Tuning an antibody against a Proteus mirabilis fimbrial subunit

Target, a fimbrial subunit from Proteus mirabilis: MTNELRFFFGKNVGINKVDGINYTESVNYTLVCDANLKGWDLGLSIIGPKTQFDEAALQTNIPDLGIHLTQDGKPFKLNERIAISPDSPPVIQAVPVKRPGSTLPEGAFEVSATLLAEYQ

Starting antibody Fv: VH: EVQLQQSGAELVRPGALVKLSCKASGFTFTDYKIHWVKQRPEQGLELIGWINPKRGKTIYDPKFQDKASITADTSSNTAYLQLSSLTSEDTAVYYCARKRIVDLDYWGQGTTLTVSS VL: DIKMTQSPSSMSASLGESVTITCKASRDIKNFLSWYQQKPWKSPKTLIYYAKFLADGVPSRFSGSGSGQDYSLTISSLESDDTATYYCLQSLGELWTFGSGTKLELK

Co-folded model of the target and the binder:
């Protein structure tokens, strides 16, 4: 099961406000599981390019700008599977982050990634 | 550091049975499926099958259903490939590889099996 | 059973050129495709996963594209170190299928 995740970063972003806290968003997603596979563990992963400065940050087209992902408050590393129960799916959050010490250009950006759920 | 260390080269006669090993280190063995891949001389890569070490589930390509048996020992973090009724068609390099998500991200160094009369 | 048709089987190219290798699946594989480089006497190495994403440490002159049944690996600005055999792998479902391989030699 795959879902496309889209993150939009508006034109009037205050570059001084990109600090890993501001612009935090919850990711809406739904797991649709086969009823005859009840009790099976699921593997959940986010597929996409990771930044070089944060393994849980999705690389945008801006080299120093990433989208940091969490699952129940813990870093959700890209391209790494976590075990979950379909009865209690994790809360996924996304927040823009920058490479430490960098200066970001202003502008609107959109980036996407794929959420993959698979039976284990 | 993630590693898959495979057993050494084997020279065996036709009709024999061989058991190849793949010892994992640097990751939680039961969290990853292990694939076995065959490569004959001058030929490409073929999937033999895989094992989920956590539950012991195995899947085989139909070509290998009666040839191969894949097992795992979670106490030693080792996957095994057993090949039976060996013929010259079984002469190949055999790899174990770890499934990441949609790809095989770490490979063992390969074990050369030669079946010779 | 998903069949993978990889072409060409071999090719020669000059340093600095751009080459493209293709894989066609017998049905829609939904971007569940990865590309591997294998040098002589070495294990395969992942280049591209999920049709288009570079694996860690892979130069950006490697790129993957395609969707559905049709996928391509492009290597731009060829270097001598690119002499290898290249394989695609479809990973939809429980049984995975490699392409037949493309042997690339630098002139």
């Amino acid at each position: 099961m795959t879902n496309e995740l889209r993150f939009f970063f508006g034109k009037n972003v205050g570059i001084n406000k990109v600090d890993g806290i501001n612009y935090t968003e919850s990711v809406n997603y739904t797991l649709v599981c086969d009823a005859n596979l009840k009790g099976w563990d699921l593997g959940l992963s986010i597929i996409g390019p990771k930044t070089q400065f944060d393994e849980a940050a999705l690389q945008t087209n801006i080299p120093d700008l990433g989208i940091h992902l969490t699952q129940d408050g813990k870093p959700f590393k890209l391209n790494e599977r976590i075990a979950i129960s379909p009865d209690s799916p994790p809360v996924i959050q996304a927040v823009p982050v920058k490479r430490p010490g960098s200066t970001l250009p202003e502008g609107a950006f959109e980036v996407s990634a794929t959420l993959l759920a698979e039976y284990q | 550091e993630v590693q898959l260390q495979q057993s050494g080269a084997e020279l065996v006669r036709p009709g024999a049975l061989v058991k190849l090993s793949c010892k994992a280190s640097g990751f939680t063995f039961t969290d990853y499926k292990i694939h076995w891949v065959k490569q004959r001389p001058e030929q490409g890569l073929e999937l033999i099958g895989w094992i989920n070490p956590k539950r012991g589930k195995t899947i085989y390509d139909p070509k290998f259903q009666d040839k191969a048996s894949i097992t795992a020992d979670t106490s030693s973090n080792t996957a095994y490939l057993q090949l039976s009724s060996l013929t010259s068609e079984d002469t190949a390099v055999y790899y174990c590889a770890r499934k990441r998500i949609v790809d095989l991200d770490y490979w063992g160094q390969g074990t050369t099996l030669t079946v010779s009369s | 059973d998903i069949k993978m048709t990889q072409s060409p089987s071999s090719m020669s190219a000059s340093l600095g050129e751009s080459v493209t290798i293709t894989c066609k699946a017998s049905r829609d594989i939904k971007n569940f495709l990865s590309w591997y480089q294998q040098k002589p006497w070495k294990s395969p190495k992942t280049l591209i996963y999920y049709a288009k994403f570079l694996a860690d440490g892979v130069p950006s002159r490697f790129s993957g594209s395609g969707s559905g049944q049709d996928y391509s690996l492009t290597i731009s600005s060829l270097e001598s170190d690119d002499t290898a055999t290249y394989y695609c792998l479809q990973s939809l479902g429980e049984l995975w299928t490699f392409g037949s391989g493309t042997k690339l030699e630098l002139k």

Residues are numbered sequentially along each chain, and those marked VH or VL belong to the antibody. Every structure here is a model, and every effect on binding is predicted from those models rather than measured.

The site combines strands and loops. In its middle, VH I101 lies against target S45, I47 and N79, with VL Y49, Y50 and F53 gathered nearby and VL F32 covering target T2 and L116. Salt bridges join VH K54 and R55 to target D41, VH K99 to target E118, and VL D56 to target K50. Each trial mutates the baseline, the best design so far, and is compared with it.

Trial 1. Problem: What does VH K54R do in CDR-H2? Solution: Predicted affinity is about the same, so the baseline stays. The lysine forms a salt bridge with target D41, while the arginine only grazes that residue. The positive charge is preserved, and this particular bridge seems to matter little in the starting design.

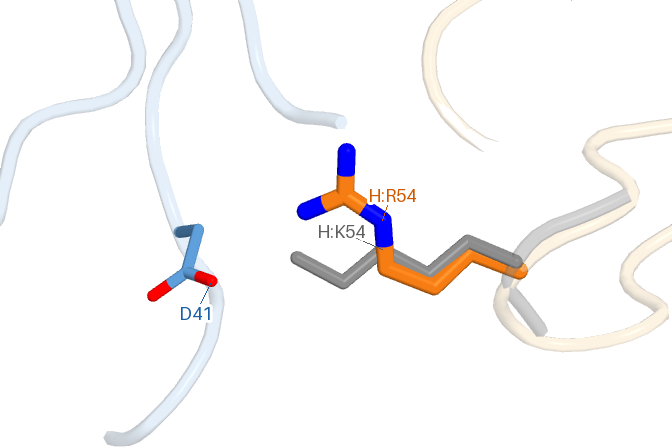
VH K54R beside target D41, with the old side chain in gray, the new one in orange and the target in blue. Here and below, any dashes link polar atoms that lie close in one sampled model; some don't hold up in repeat predictions, and the text doesn't count them.

Trial 2. Problem: How does VH D31E + VH I101V + VL Y49D fare, spanning CDR-H1, CDR-H3 and the VL framework? Solution: The set is predicted to be harmless but no help, and is dropped. VH E31 keeps the backbone hydrogen bond to target R81. VH V101 holds the isoleucine's contacts and adds target E80. The short VL D49 gives up the tyrosine's hydrogen bonds to target G48 and N79. Gains and losses could be cancelling.

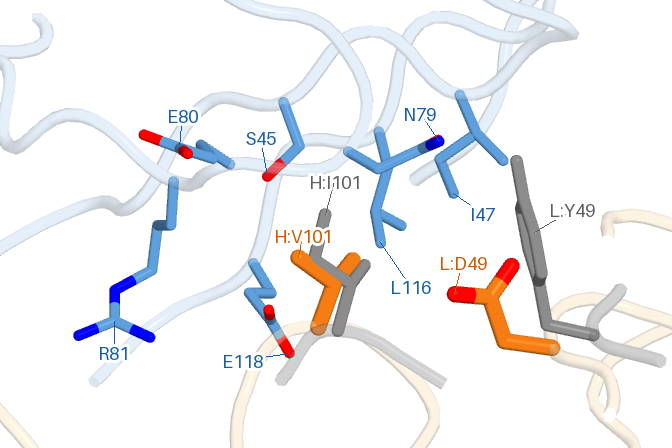
VH I101V and VL Y49D with target residues including S45, I47, N79 and E80.

Trial 3. Problem: Does VL E94D in CDR-L3 make a difference? Solution: It ranks level with the baseline and is set aside. Neither acid makes lasting contact with the target, so shortening the side chain has little to act on.

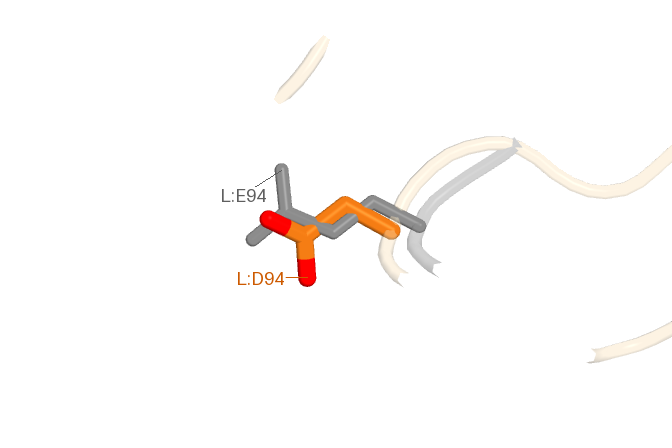
VL E94D, with no target residue near enough to draw.

Trial 4. Problem: What follows from VH K33I in CDR-H1? Solution: The variant is expected to be a stronger binder and becomes the baseline. The lysine only brushes target Y119, whereas the isoleucine packs against target Q120. VH N52 also gains a hydrogen bond to target D41, though VH D31 loses its backbone bond to target R81. A compact nonpolar side chain probably fits here better than a long charged one with no partner.

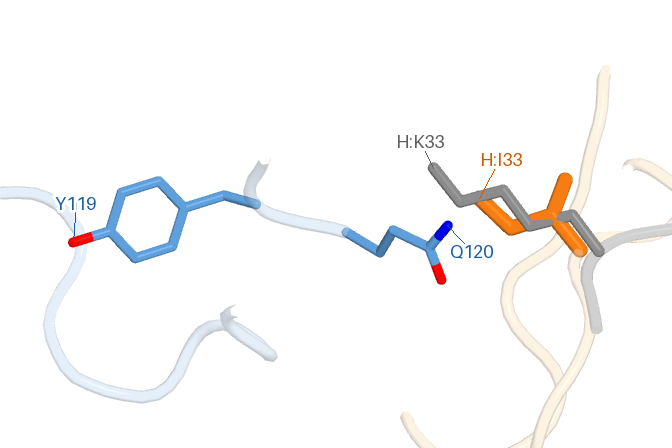
VH K33I next to target Y119 and Q120.

Trial 5. Problem: What about VH R100K in CDR-H3? Solution: Predicted affinity holds steady, and the arginine stays. Either residue just skims target N79, so trading one positive side chain for another changes little.

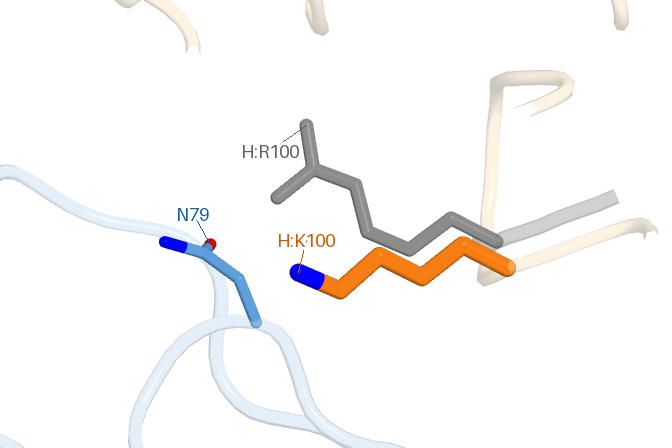
VH R100K near target N79.

Trial 6. Problem: How does the framework respond to VL Y49H? Solution: The ranking is essentially unchanged, and the tyrosine remains. Histidine still rests against target N79 but lacks the tyrosine's hydrogen bond to it. Meanwhile VH R100 picks up a bond to that residue's backbone, which may compensate.

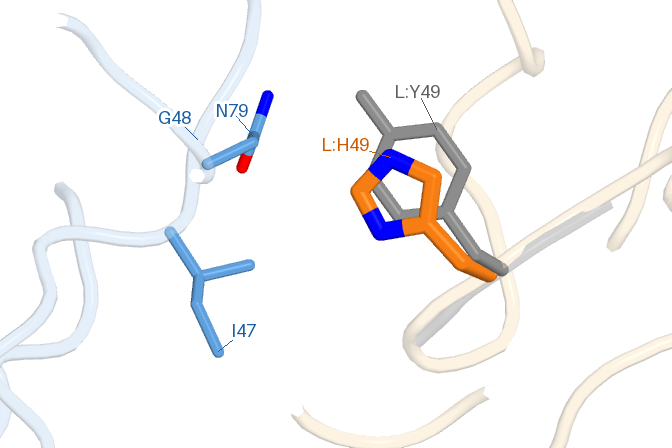
VL Y49H with target I47, G48 and N79.

Trial 7. Problem: What comes of VH I33A + VH R100S + VH V102F, in CDR-H1 and CDR-H3? Solution: The variant ranks far worse and is discarded. It cannot be placed reliably on the target, so its contacts are unknown. Alanine shortens the side chain that met target Q120, serine removes a charge near target N79, and phenylalanine adds bulk where valine only grazed target I47. Any of these could contribute.

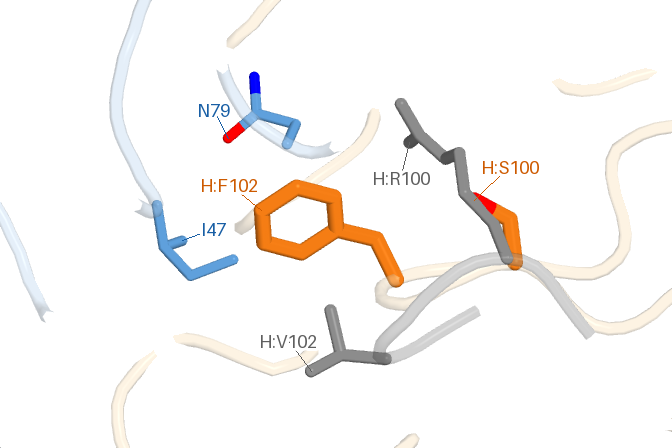
VH V102F and VH R100S near target I47 and N79.

Trial 8. Problem: Where does VH K54Y + VH R55M + VH I101D lead, in CDR-H2 and CDR-H3? Solution: Predicted affinity is much lower, so the baseline stands. No dependable binding arrangement emerges. The set removes positive charge near target D41, including VH R55, which lay against target W40 and D41 and hydrogen-bonded to the backbone of target G39. It also puts an acid where isoleucine met target I47 and E80. These are plausible costs, but they cannot be separated.

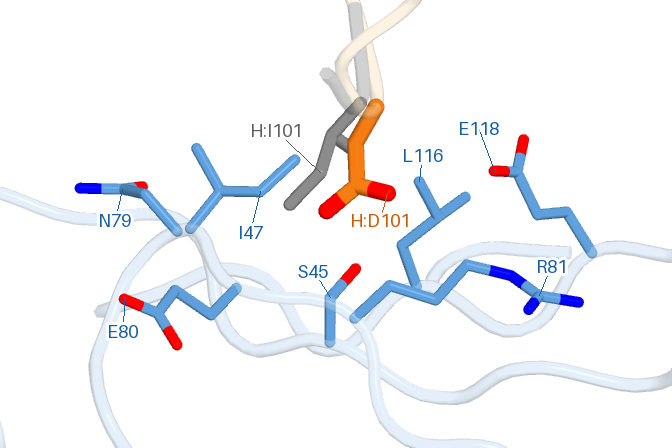
VH I101D laid onto the baseline's pose, among target residues including S45, I47, N79 and E80.

Trial 9. Problem: What is the effect of VH N52T in CDR-H2? Solution: This mutation is predicted to be harmful and is not kept. Asparagine hydrogen-bonds to target D41, while threonine makes only glancing contact with target Q120. VH I33 also loses its packing on target Q120. New backbone hydrogen bonds, from VH D31 and R100 to target R81 and from VH R100 to target N79, apparently fall short of compensating. The reach of the asparagine amide seems to matter.

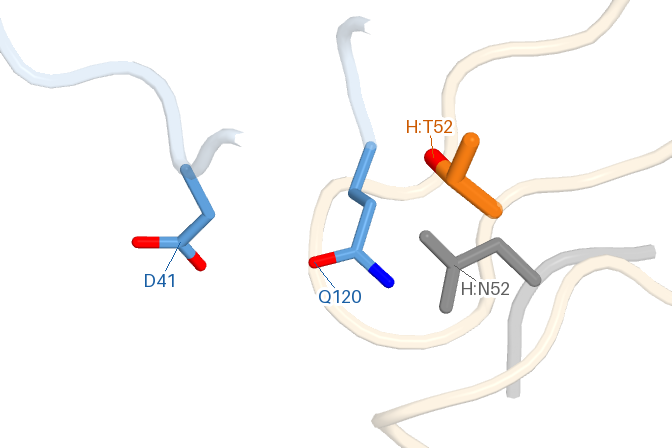
VH N52T with target D41 and Q120.

Trial 10. Problem: How does CDR-H3 take VH R100S + VH I101L + VH V102L? Solution: A weaker binder is expected, and the baseline holds. VH S100 hardly engages target N79, like the arginine before it. VH L101 loses touch with target E80, while VH L102 gains packing on target I47 and N79, and VL F32 reaches target I47. However, the salt bridge from VH K99 to target E118 disappears, as does the packing of VL Y50 on target T114. The added bulk may shift the fit, though no single mutation can be blamed.

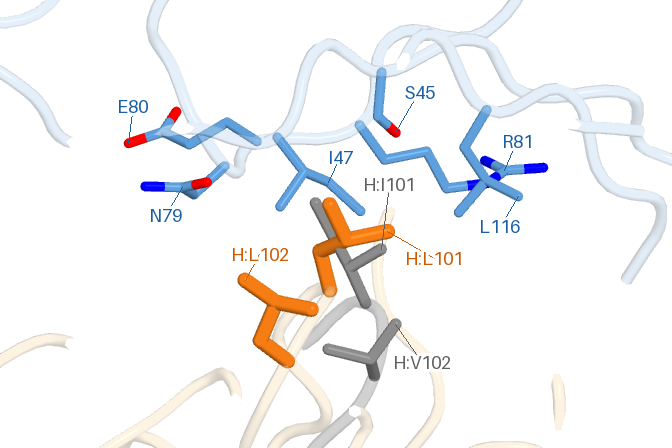
VH I101L and VH V102L facing target residues including S45, I47, N79 and E80.

Trial 11. Problem: What happens with VH I101R in CDR-H3? Solution: It ranks much worse and is rejected. Isoleucine nestles against target S45, I47, N79 and E80, but with arginine the modelled complex becomes too uncertain to read. A long, charged side chain is probably hard to accommodate in this spot, even with an acid nearby.

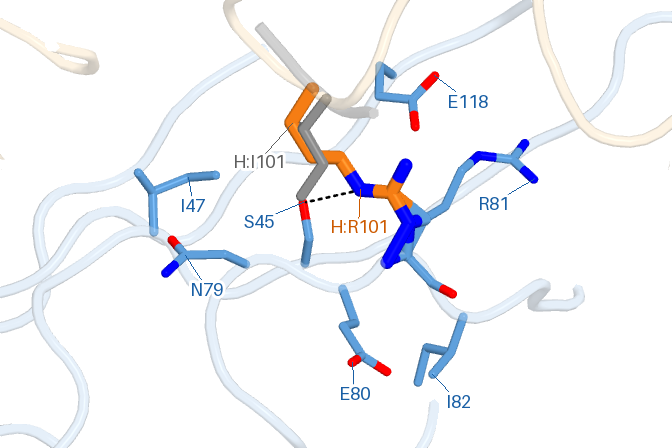
VH I101R amid target residues including S45, I47, N79, E80 and R81.

Trial 12. Problem: What does VH R55E + VL Y49P + VL Y50K do across CDR-H2, the VL framework and CDR-L2? Solution: Predicted affinity is far lower, and nothing carries forward. The model offers no trustworthy placement. Glutamate would face the like charge of target D41, proline could distort the backbone where tyrosine met target N79, and lysine replaces a ring that packed on target I47 and hydrogen-bonded to target T114. Their individual effects remain unknown.

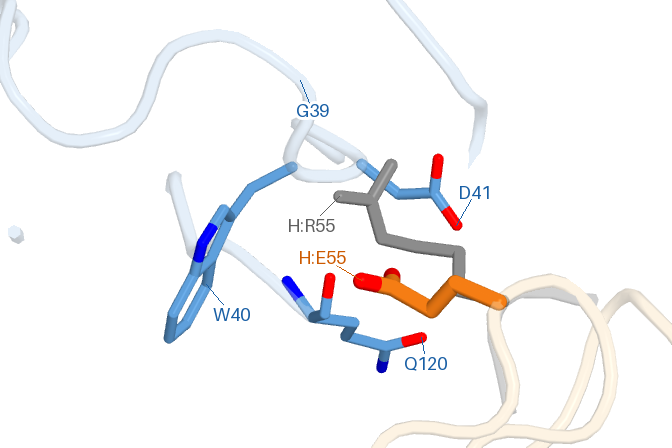
VH R55E laid onto the baseline's pose, beside target G39, W40, D41 and Q120.

Trial 13. Problem: How does VL Y49E play out in the framework? Solution: It is predicted to be neutral, so the tyrosine stays. Glutamate gives up the packing and hydrogen bond to target N79, and neighbouring VL Y50 loses its bond to target T114. Together with the histidine result, this suggests that the hydrogen bond from VL Y49 is dispensable.

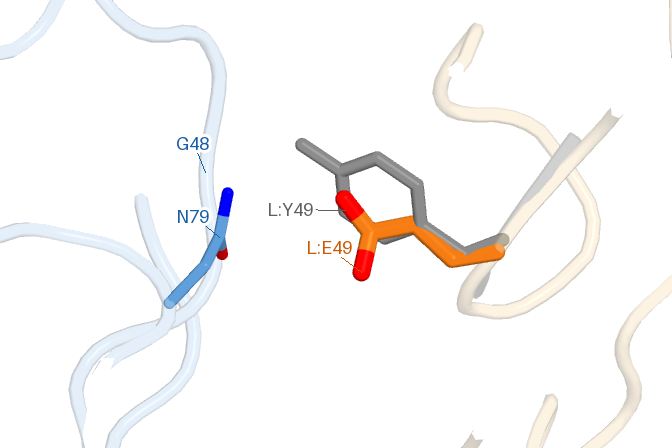
VL Y49E near target G48 and N79.

Trial 14. Problem: What does VH I101V do by itself in CDR-H3? Solution: Predicted affinity is higher, making this the new baseline. Valine meets the same target residues as isoleucine: S45, I47, N79 and E80. VH R100 now packs on target N79, while VL Y49 loses its hydrogen bond there. The contacts do not clearly explain the gain, but a smaller branched side chain may let the loop settle closer. In trial 2, the accompanying mutations or the different baseline may have masked the benefit.

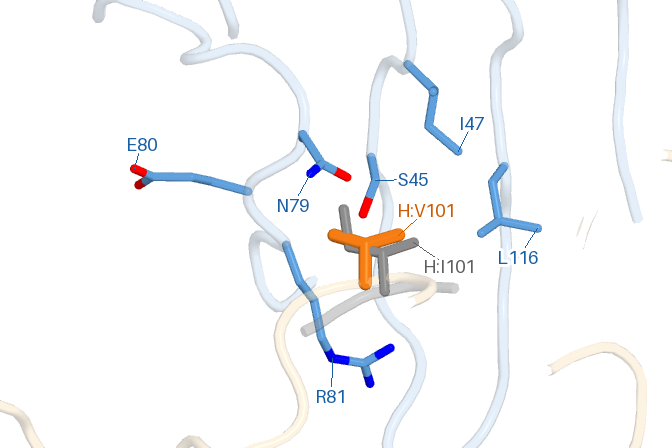
VH I101V against target residues including S45, I47, N79 and E80.

Trial 15. Problem: How does VH I33Y + VH K57M + VL F53Y fare, in CDR-H1, CDR-H2 and CDR-L2? Solution: The set is predicted to be very harmful and is dropped. VH Y33 trades packing on target Q120 for fleeting contacts. VH M57 still lies on target W40, and VL Y53 keeps target G48 and P49 but loses I47. VH N52 and R55 lose their hold on target D41, and VH K99 comes close to the like charge of target R81. The larger ring at VH 33 may disturb this region, but it is not tested alone.

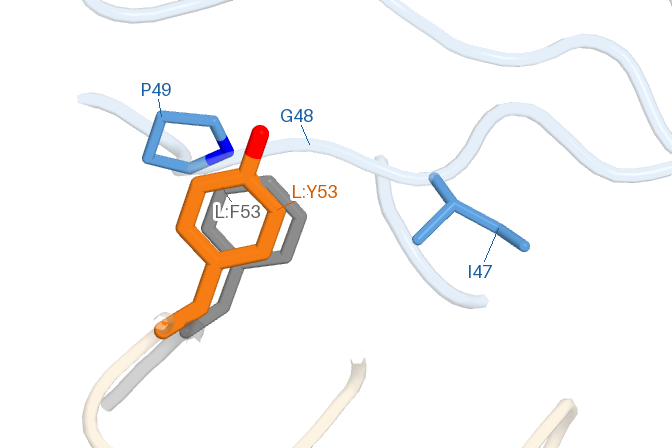
VL F53Y with target I47, G48 and P49.

Trial 16. Problem: What results from VH K54R + VL F53L + VL G93S, in CDR-H2, CDR-L2 and CDR-L3? Solution: The variant ranks better and becomes the baseline. VH R54 forms a salt bridge with target D41, which the lysine now only grazed, and VH R55 gains a hydrogen bond to the backbone of target Q120. VL L53 keeps target G48 and P49 while releasing I47. VL 93 makes no lasting contact as glycine or serine. The bridge is a plausible contributor, but the credit belongs to the set, especially as VH K54R alone was neutral in trial 1.

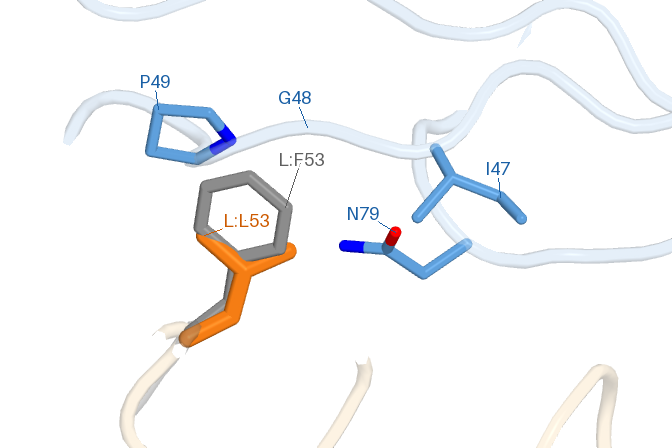
VL F53L with target I47, G48, P49 and N79.

The best design overall carries VH K33I + VH K54R + VH I101V + VL F53L + VL G93S. It ranks far better than the start, and its interface is modelled with confidence.

Final antibody Fv: VH: EVQLQQSGAELVRPGALVKLSCKASGFTFTDYIIHWVKQRPEQGLELIGWINPRRGKTIYDPKFQDKASITADTSSNTAYLQLSSLTSEDTAVYYCARKRVVDLDYWGQGTTLTVSS VL: DIKMTQSPSSMSASLGESVTITCKASRDIKNFLSWYQQKPWKSPKTLIYYAKLLADGVPSRFSGSGSGQDYSLTISSLESDDTATYYCLQSLSELWTFGSGTKLELK

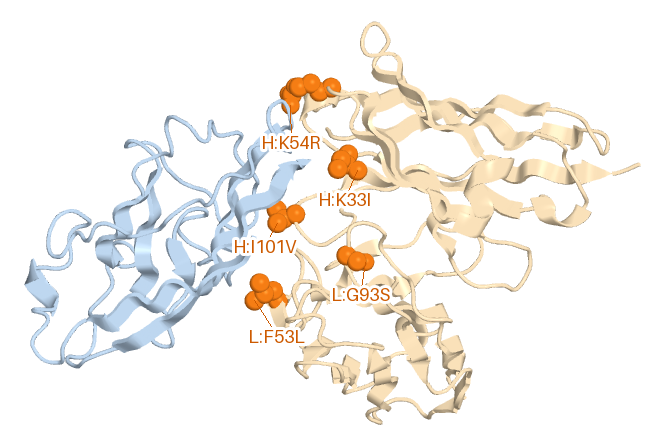
The whole final complex, with the target in pale blue, the antibody in pale orange and the side chains that differ from the start as orange spheres.

What does this target want? The predictions favor a small, branched, nonpolar residue at VH 101, against target S45, I47, N79 and E80, with valine ahead of isoleucine. Around target W40, D41 and Q120, they favor isoleucine at VH 33 for packing and asparagine at VH 52 for hydrogen bonding. The best design surrounds these with positive side chains at VH 54, 55 and 57.

It also retains contacts never tested singly: the salt bridges from VH K99 to target E118 and from VL D56 to target K50, VL F32 on target T2 and L116, and VL Y50 on target I47 and T114. Leucine at VL 53 is enough to cover target G48 and P49. VL 49 tolerates histidine or glutamate, and conservative swaps at VH 100 and VL 94 are neutral.

The predictions argue most directly against arginine at VH 101 and threonine at VH 52. With less certainty, because these mutations came in groups, they discourage an acid at VH 101, extra bulk at VH 102, alanine or tyrosine at VH 33, and removing the positive charge at VH 55.